# A nanobody against a DUF2218 domain-containing protein

The target was a DUF2218 domain-containing protein from Gammaproteobacteria: MSDGEEDGMVVVRDMGLSHREFFRSLQTLAREWQCQIRNDGVLIDYDGGEIDIVLGKEGRRRIAAMSLPRTEVRFCFSRLTLLQSKKFFYRFDLAYRRGGG

The starting binder was a nanobody (VHH) of 124 residues: EVQLVESGGGVVQPGGSLRLSCAASGFTFSSVAMYWYRQAAGIERELIASISTDGTTRYVDSVKGRFTISRDNSENTMYLQMNSLRAEDTGLYYCTAREILSGIGNVFPFRRYWGQGTLVTVSS

Here is the predicted structure of the unmutated complex.
């Protein structure tokens, strides 16, 4: 039984959404994945590995006269390959799409 | 060599309290975020609490208000104060450390270390 160490990867994104919007969009994915939801993120069992999504403090970005929500989101990948992380982001981005792109 | 050693587990009645400790060595403790996971029989490990290098704490809903994570950087030790314990809190409690390494752009490798766990049993 290993109690040693494992390597992983963190991808950081500055997302234009509030925490409330993050969790609303997550509902679609939570039907497909095993998720442990907490106030500031979600832990996902994915492809035999683990994705820990940690939401930073909710902030605002001013563009002209508009004040828009934004959140730093950290995606911590454990026991997953680069290809598996790209596969995850493909599906994640479909659920979180805000318009073109 | 990195070592994480949990202690403080035991048998307690529902409503009781326990304080777990995680003694760390082999890395710069103050520069590393620390986490508590637990594992009940037949279930995957679940993250229950974390504390960042700046002292910011996070909890899953099932323990929020009952558990308190803290750290003492001068003693290289993290703690979990568990109050109002329930039968569903029974399990093996692990501390972990997540060491973020230098990266490129917005992608950072990390190394995660695990302790061996300390058993908490809540039974009447």
């Amino acid at each position: 039984m290993s109690d040693g160490e494992e390597d992983g990867m963190v991808v950081v994104r500055d997302m234009g959404l509030s925490h409330r919007e993050f969790f609303r969009s997550l509902q679609t994915l939570a039907r497909e994945w095993q998720c442990q939801i907490r106030n500031d993120g979600v832990l996902i069992d994915y492809d035999g590995g683990e994705i820990d999504i940690v939401l930073g403090k909710e902030g605002r970005r001013r563009i002209a006269a508009m004040s828009l929500p934004r959140t730093e989101v950290r995606f911590c990948f454990s026991r997953l390959t680069l290809l598996q992380s790209k596969k995850f982001f493909y599906r994640f981005d479909l659920a979180y799409r805000r318009g073109g792109g | 060599e990195v070592q994480l050693v949990e202690s403080g587990g035991g048998v307690v009645q529902p409503g009781g309290s326990l304080r777990l400790s995680c003694a760390a060595s082999g890395f710069t403790f103050s520069s590393v975020a620390m986490y508590w996971y637990r594992q009940a029989a037949g279930i995957e490990r679940e993250l229950i609490a974390s504390i960042s290098t700046d002292g910011t704490t996070r909890y899953v809903d099932s323990v929020k208000g009952r558990f308190t994570i803290s750290r003492d950087n001068s003693e290289n030790t993290m703690y979990l104060q568990m109050n109002s314990l329930r039968a569903e809190d029974t399990g093996l409690y692990y501390c972990t450390a997540r060491e973020i390494l230098s990266g490129i752009g917005n992608v950072f490798p990390f190394r995660r270390y695990w302790g061996q766990g300390t058993l908490v049993t809540v039974s009447s």

Residues are numbered sequentially along each chain, without an antibody numbering scheme. Every effect described here was computed from a predicted complex, so neither structures nor outcomes were measured.

The site consisted mostly of strands. The binder's CDR3 and the adjoining framework residue Trp114 ran alongside target residues Gly4 to Val12, pairing with them through backbone hydrogen bonds. This stretch of the target was acidic at Glu5, Glu6 and Asp7, and nonpolar from Met9 to Val12. Target Glu50 and Asp52 added further negative charge, while Arg38 and Asp40 faced the region around CDR2.

Each candidate was made from, and compared with, the best design so far, called the template.

## The polar contacts of CDR3 and CDR2

The first candidate combined R98K and R111K. Binder Arg98 had formed a salt bridge with target Asp52 and rested against Cys76, while binder Arg111 had paired with target Asp7. For these mutations, the predicted binding verdict was neutral, and the starting design remained the template. The candidate could not be placed reliably on the target, so it was unclear whether the lysines, which preserved the charge, also preserved the salt bridges.

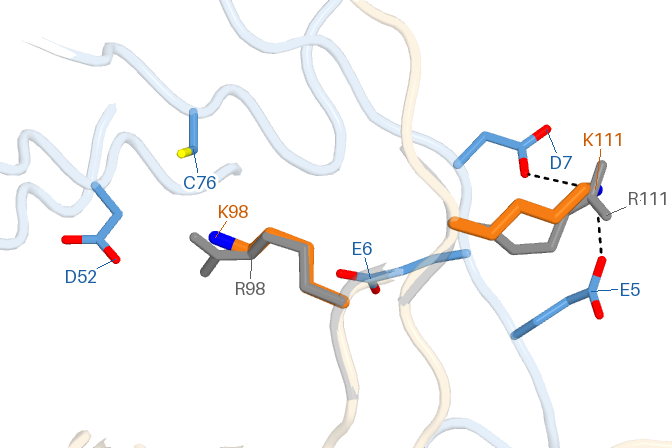
R98K and R111K are shown with target Asp7, Asp52 and Cys76, with old side chains in gray, new ones in orange and target residues in blue. Here and below, any dashes link polar atoms that lie close in one sampled model; the text goes by what most predictions agree on, which may be fewer bonds.

N106R replaced an asparagine that had hydrogen-bonded to the backbone of target Val12 through both its main chain and its side chain. Following this mutation, predicted binding was reduced. The modelled arrangement was too uncertain to assign new contacts, but a short amide may suit an exposed strand edge better than a long, flexible cation.

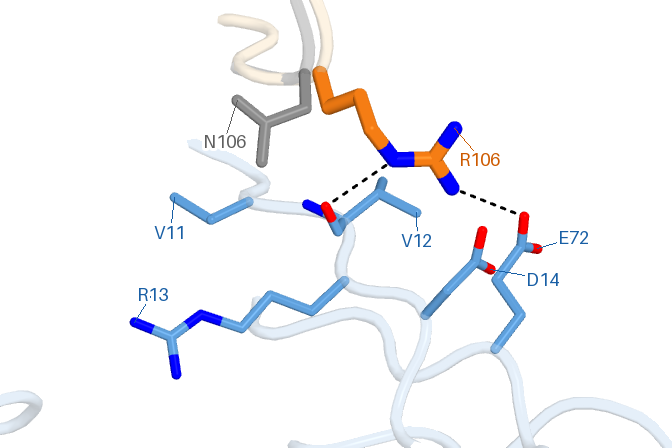
N106R is shown with target Val11, Val12, Arg13, Asp14 and Glu72.

The next candidate carried R58E and R112Y. Binder Arg58 had lain against target Asp40 in a salt bridge. Binder Arg112 had paired with the backbone of target Glu6, bridged to Glu6 and Glu50, and hydrogen-bonded to Ser78, close to the like charge of Arg79. For predicted binding, the combination was detrimental. No dependable geometry emerged. Both mutations withdrew a positive charge from acidic partners, a plausible cause, although their shares could not be separated.

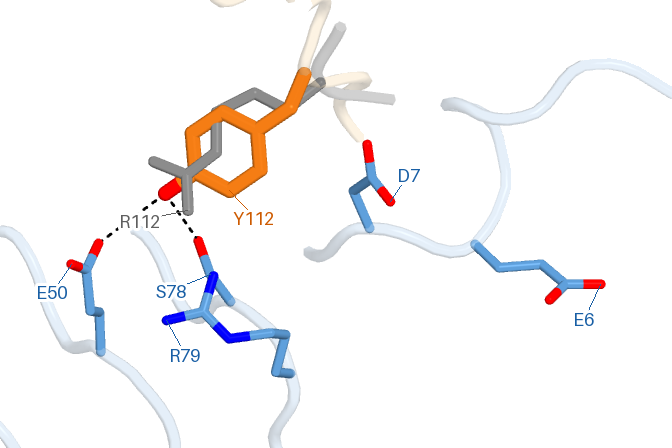
R112Y is shown with target Glu6, Glu50, Ser78 and Arg79.

Y113D changed a tyrosine that had leaned on target Glu5. Here the computed verdict was unfavorable. The position of the aspartate was uncertain, but the exchange probably gave up a broad packing surface while bringing negative charge toward an acidic strand.

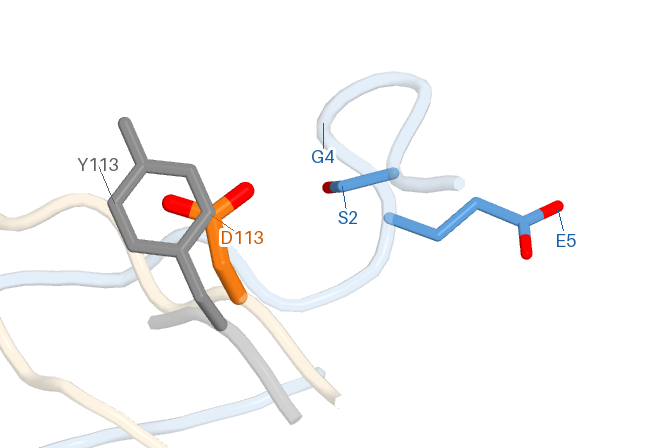
Y113D is shown with target Ser2, Gly4 and Glu5.

R58H and P109R were then made together, still on the starting design. Binder Arg58 had its salt bridge to target Asp40, whereas binder Pro109 had only grazed target Gly8 and Met9. Following these mutations, predicted binding was greatly enhanced, and the candidate became the template.

Binder His58 lay against target Asn39 and Asp40 and hydrogen-bonded to both. Arg109 made as little contact as the proline had, but binder Arg111 gained a salt bridge to target Glu5. The compact imidazole may have fitted the target loop better, and removing proline may have eased the CDR3 backbone, but this candidate isolated neither effect.

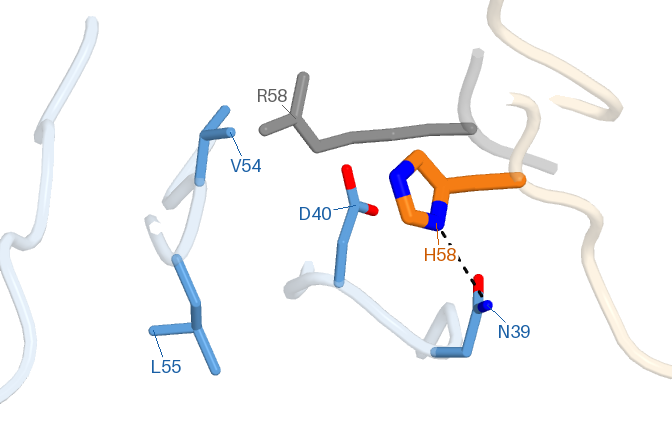
R58H is shown with target Asn39, Asp40, Val54 and Leu55.

## The charged side chains of CDR3

N106T was combined with R111F. Binder Asn106 had held the backbone of target Val12, and binder Arg111 had lain along target Glu5, forming salt bridges with it and Asp7. For modelled binding, the pair was strongly detrimental and was not kept. The complex could not be modelled with confidence. Phenylalanine cannot form salt bridges, and threonine may not reach as far as asparagine, so either change could have contributed.

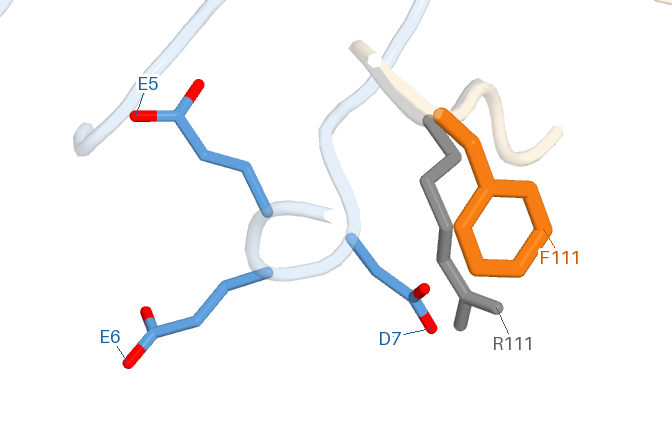
R111F is shown with target Glu5, Glu6 and Asp7.

R111Y and R112L replaced the adjacent arginines that between them had engaged target Glu5, Glu6, Asp7 and Glu50. The predicted verdict on this pair was strongly unfavorable. No trustworthy contacts could be read, but uncharged side chains would presumably have left that cluster of carboxylates without its counter-charges.

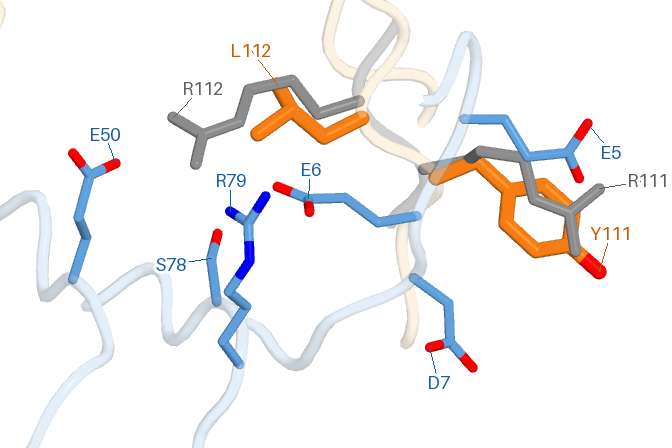
R111Y and R112L are shown with target Glu5, Glu6, Asp7 and Glu50.

E99K reversed the charge of a CDR3 residue that had made no consistent contact with the target. Following the reversal, predicted binding was enhanced, and Lys99 joined the template. The lysine found no steady partner either. Binder His58 gained contact with target Arg38, but lost its hydrogen bonds to Asn39 and Asp40 and its packing against Asp40. These contacts did not explain the gain, which may have come from longer-range attraction to the acidic site.

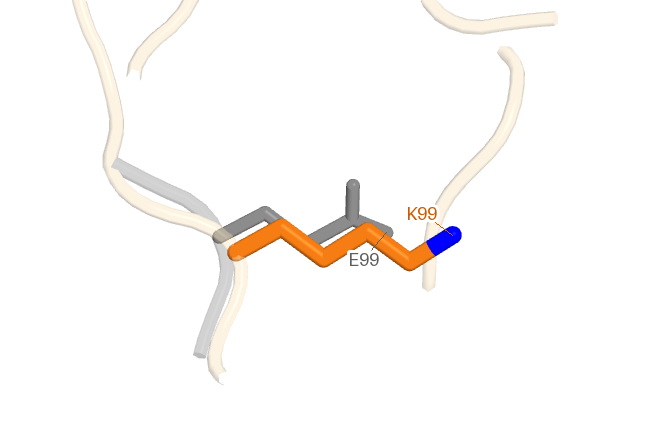
E99K is shown with no target residue near enough to be drawn.

R112Y was next made alone. In this template, binder Arg112 had lain against target Glu6, paired with its backbone, and formed salt bridges with Glu6 and Glu50. For predicted binding, the mutation was strongly detrimental. Although the tyrosine could not be located reliably, the single change showed that this position mattered in its own right, most likely through its positive charge.

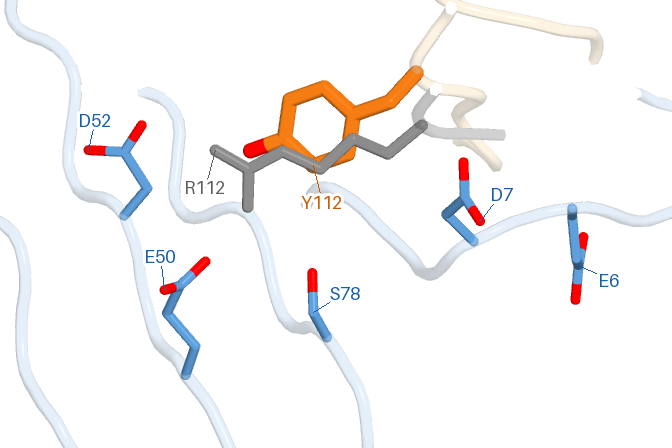
R112Y is shown with target Glu6, Asp7, Glu50, Asp52 and Ser78.

## CDR2 and the target loop at Asp40

S50R lengthened a binder side chain that had scarcely reached target Arg38 and Asp40. The computed binding verdict was favorable, and the mutation was carried forward. Binder Arg50 formed a salt bridge with target Asp40, despite approaching the like charge of Arg38. Binder His58 regained its hydrogen bond and packing with Asp40, and framework Tyr37 regained a hydrogen bond to target Glu50. The new ion pair and the restored contacts apparently outweighed the repulsion.

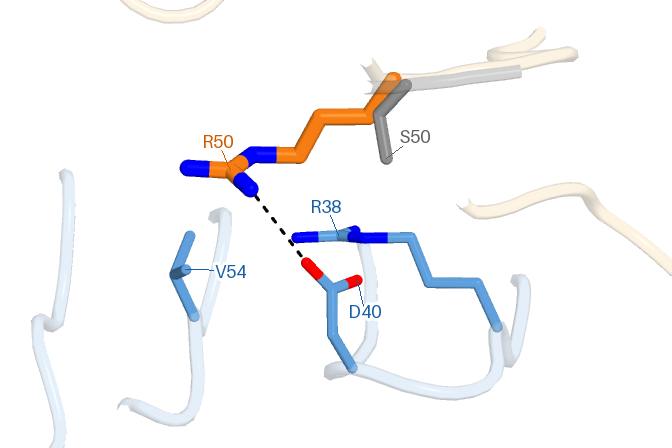
S50R is shown with target Arg38, Asp40 and Val54.

## The nonpolar surface around target Val10

F110N replaced a ring that had rested on target Gly8, Met9, Val10, Cys76 and Phe77. Following this mutation, predicted binding was reduced.

Binder Asn110 kept the main-chain hydrogen bond to target Gly8, still touched Gly8 and Val10, and added a hydrogen bond to the Met9 backbone, but no longer reached Cys76 or Phe77. Elsewhere, new contacts formed with target Glu6, Val10 and Ser78, while binder Arg98 lost its bridge to target Asp52 and binder Phe108 left target Val10. The added hydrogen bonds seemingly could not replace a well-fitted nonpolar ring.

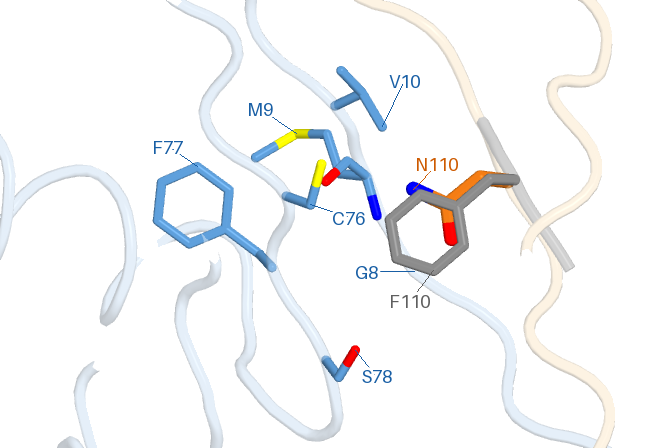
F110N is shown with target Gly8, Met9, Val10, Cys76 and Phe77.

F108V shortened a side chain that had covered target Val10 and Val12. For expected binding, this was detrimental. Binder Val108 kept the backbone hydrogen bond to Val10 but packed against neither target valine. Binder Asn106 also lost its side-chain bond to target Val12, and binder Phe110 its contact with target Phe77. Valine was probably too short to span this surface, even though it was nonpolar.

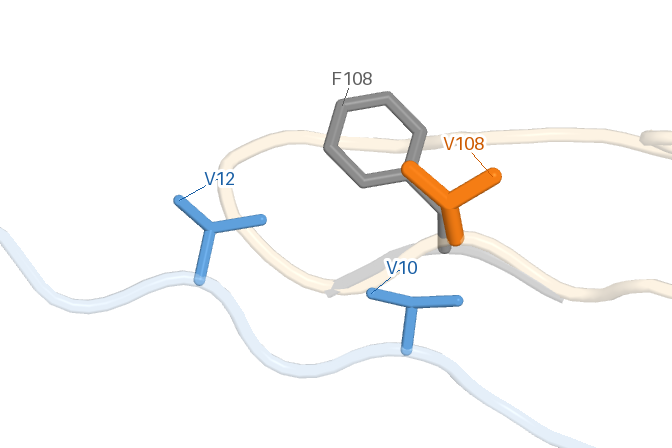
F108V is shown with target Val10 and Val12.

## The CDR2 surface and the patch around target Cys76

H58R restored the original residue in place of a histidine that had touched and hydrogen-bonded to target Asn39 and Asp40. The predicted verdict on the reversion was strongly unfavorable. Binder Arg58 still touched both residues, but formed neither hydrogen bonds nor its former salt bridge, and framework Leu47 lost contact with target Leu43. With binder Arg50 now engaging Asp40, another arginine may have crowded the site with positive charge. The result supported histidine in this template, but left the contribution of P109R unknown.

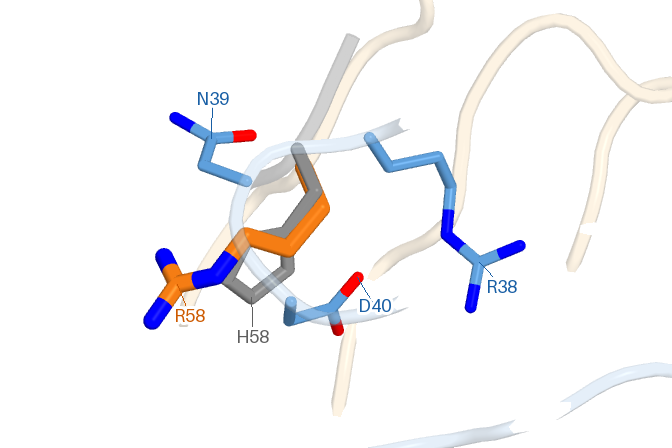
H58R is shown with target Arg38, Asn39 and Asp40.

Y59G was paired with R98K. Binder Tyr59 had only brushed target Arg38 and Asn39, while binder Arg98 had lain against target Asp52 and Cys76, bridging to the aspartate. Following these mutations, computed binding was reduced.

Gly59 made no lasting contact, and Lys98 kept the salt bridge and the Cys76 contact but lost the packing against Asp52. Binder Phe108 left target Val10, and binder Arg112 lost its hydrogen bond to target Ser78. Since R98K had earlier been part of a neutral pair, glycine may have loosened the CDR2 strand, but neither mutation was tried alone.

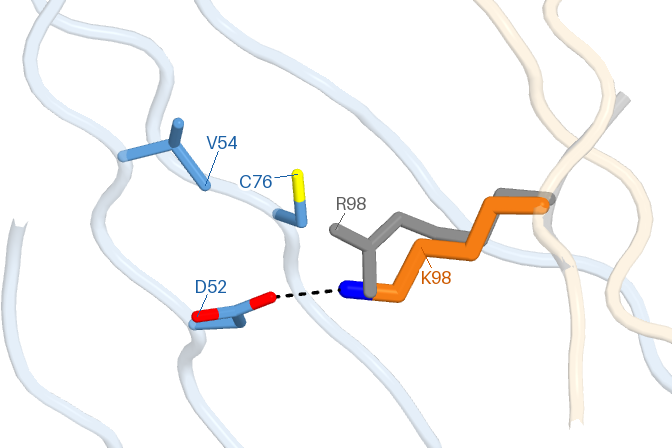
R98K is shown with target Asp52, Val54 and Cys76.

R50Y replaced the arginine that had paired with target Asp40 beside Arg38. For predicted binding, it was strongly detrimental. Binder Tyr50 lay against both residues and hydrogen-bonded to Asp40. As serine and tyrosine each fared worse than arginine, charge appeared to matter more here than a hydroxyl group or bulk.

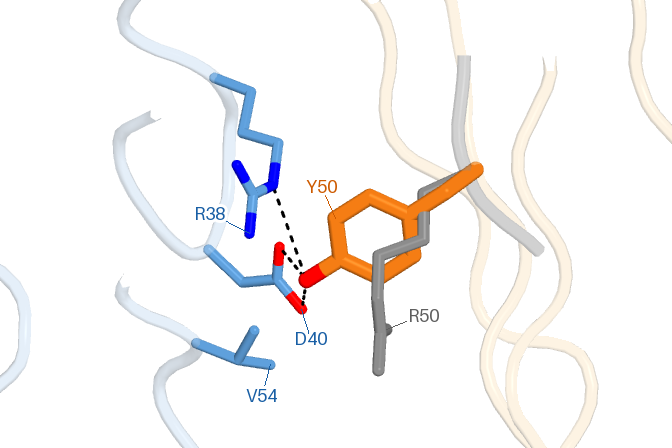
R50Y is shown with target Arg38, Asp40 and Val54.

F110W enlarged the ring that had sat among target Gly8, Met9, Val10, Cys76 and Phe77. The modelled binding verdict was strongly unfavorable. Binder Trp110 kept most of these contacts, though not Cys76, reached target Glu6 and Ser78, and hydrogen-bonded to the backbones of Met9 and Phe77. However, framework Tyr37 and Leu47 both lost contact with target Leu43, and Leu47 lost its backbone hydrogen bond to target Gln36. The larger ring may have won local contacts by shifting the framework away from the target.

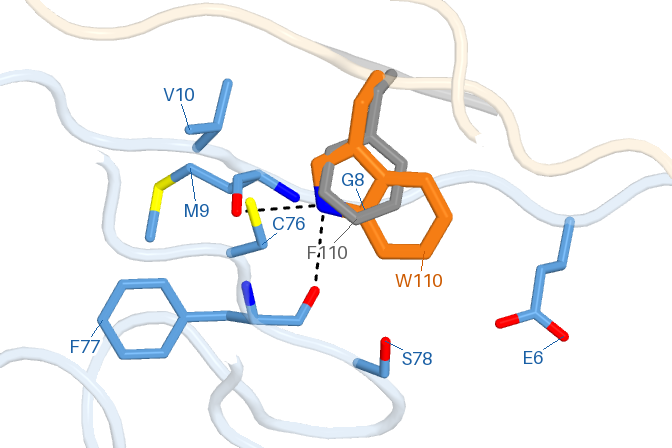
F110W is shown with target Glu6, Gly8, Met9, Val10, Cys76, Phe77 and Ser78.

## The interface as a whole

The best design carried S50R, R58H, E99K and P109R. Its interface was modelled with confidence, and its predicted binding was far better than that of the starting design.

Its sequence was: EVQLVESGGGVVQPGGSLRLSCAASGFTFSSVAMYWYRQAAGIERELIARISTDGTTHYVDSVKGRFTISRDNSENTMYLQMNSLRAEDTGLYYCTARKILSGIGNVFRFRRYWGQGTLVTVSS

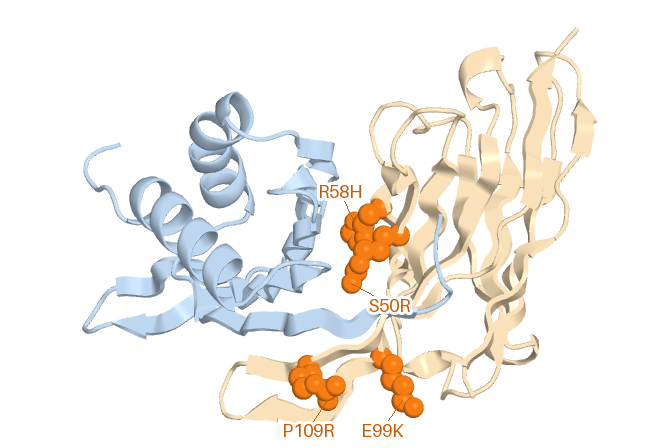
The whole final complex is shown with the target in pale blue, the binder in pale orange and the side chains that differ from the start as orange spheres.

The predictions favored a binder whose CDR3 paired with the backbone of target Gly4 to Val12 and matched the chemistry along it. The nonpolar end was best served by phenylalanines at binder positions 108 and 110, with the short amide of Asn106 beside them. The acidic region favored positive side chains, most clearly binder Arg112 against target Glu6 and Glu50, and probably also those at binder positions 98 and 111. Tyrosine was preferred to aspartate at 113, and lysine to glutamate at 99, even without direct contact. In CDR2, the favored pairing was Arg50 for a salt bridge to target Asp40 and the compact, polar His58 against target Asn39 and Asp40.

The predictions disfavored removing the positive charge at binder position 50 or 112, adding an acid opposite the target's carboxylates, and placing arginine at 106, or at 58 alongside Arg50. They also disfavored shrinking either phenylalanine or enlarging Phe110, where extra local contacts came with the loss of framework packing against target Leu43.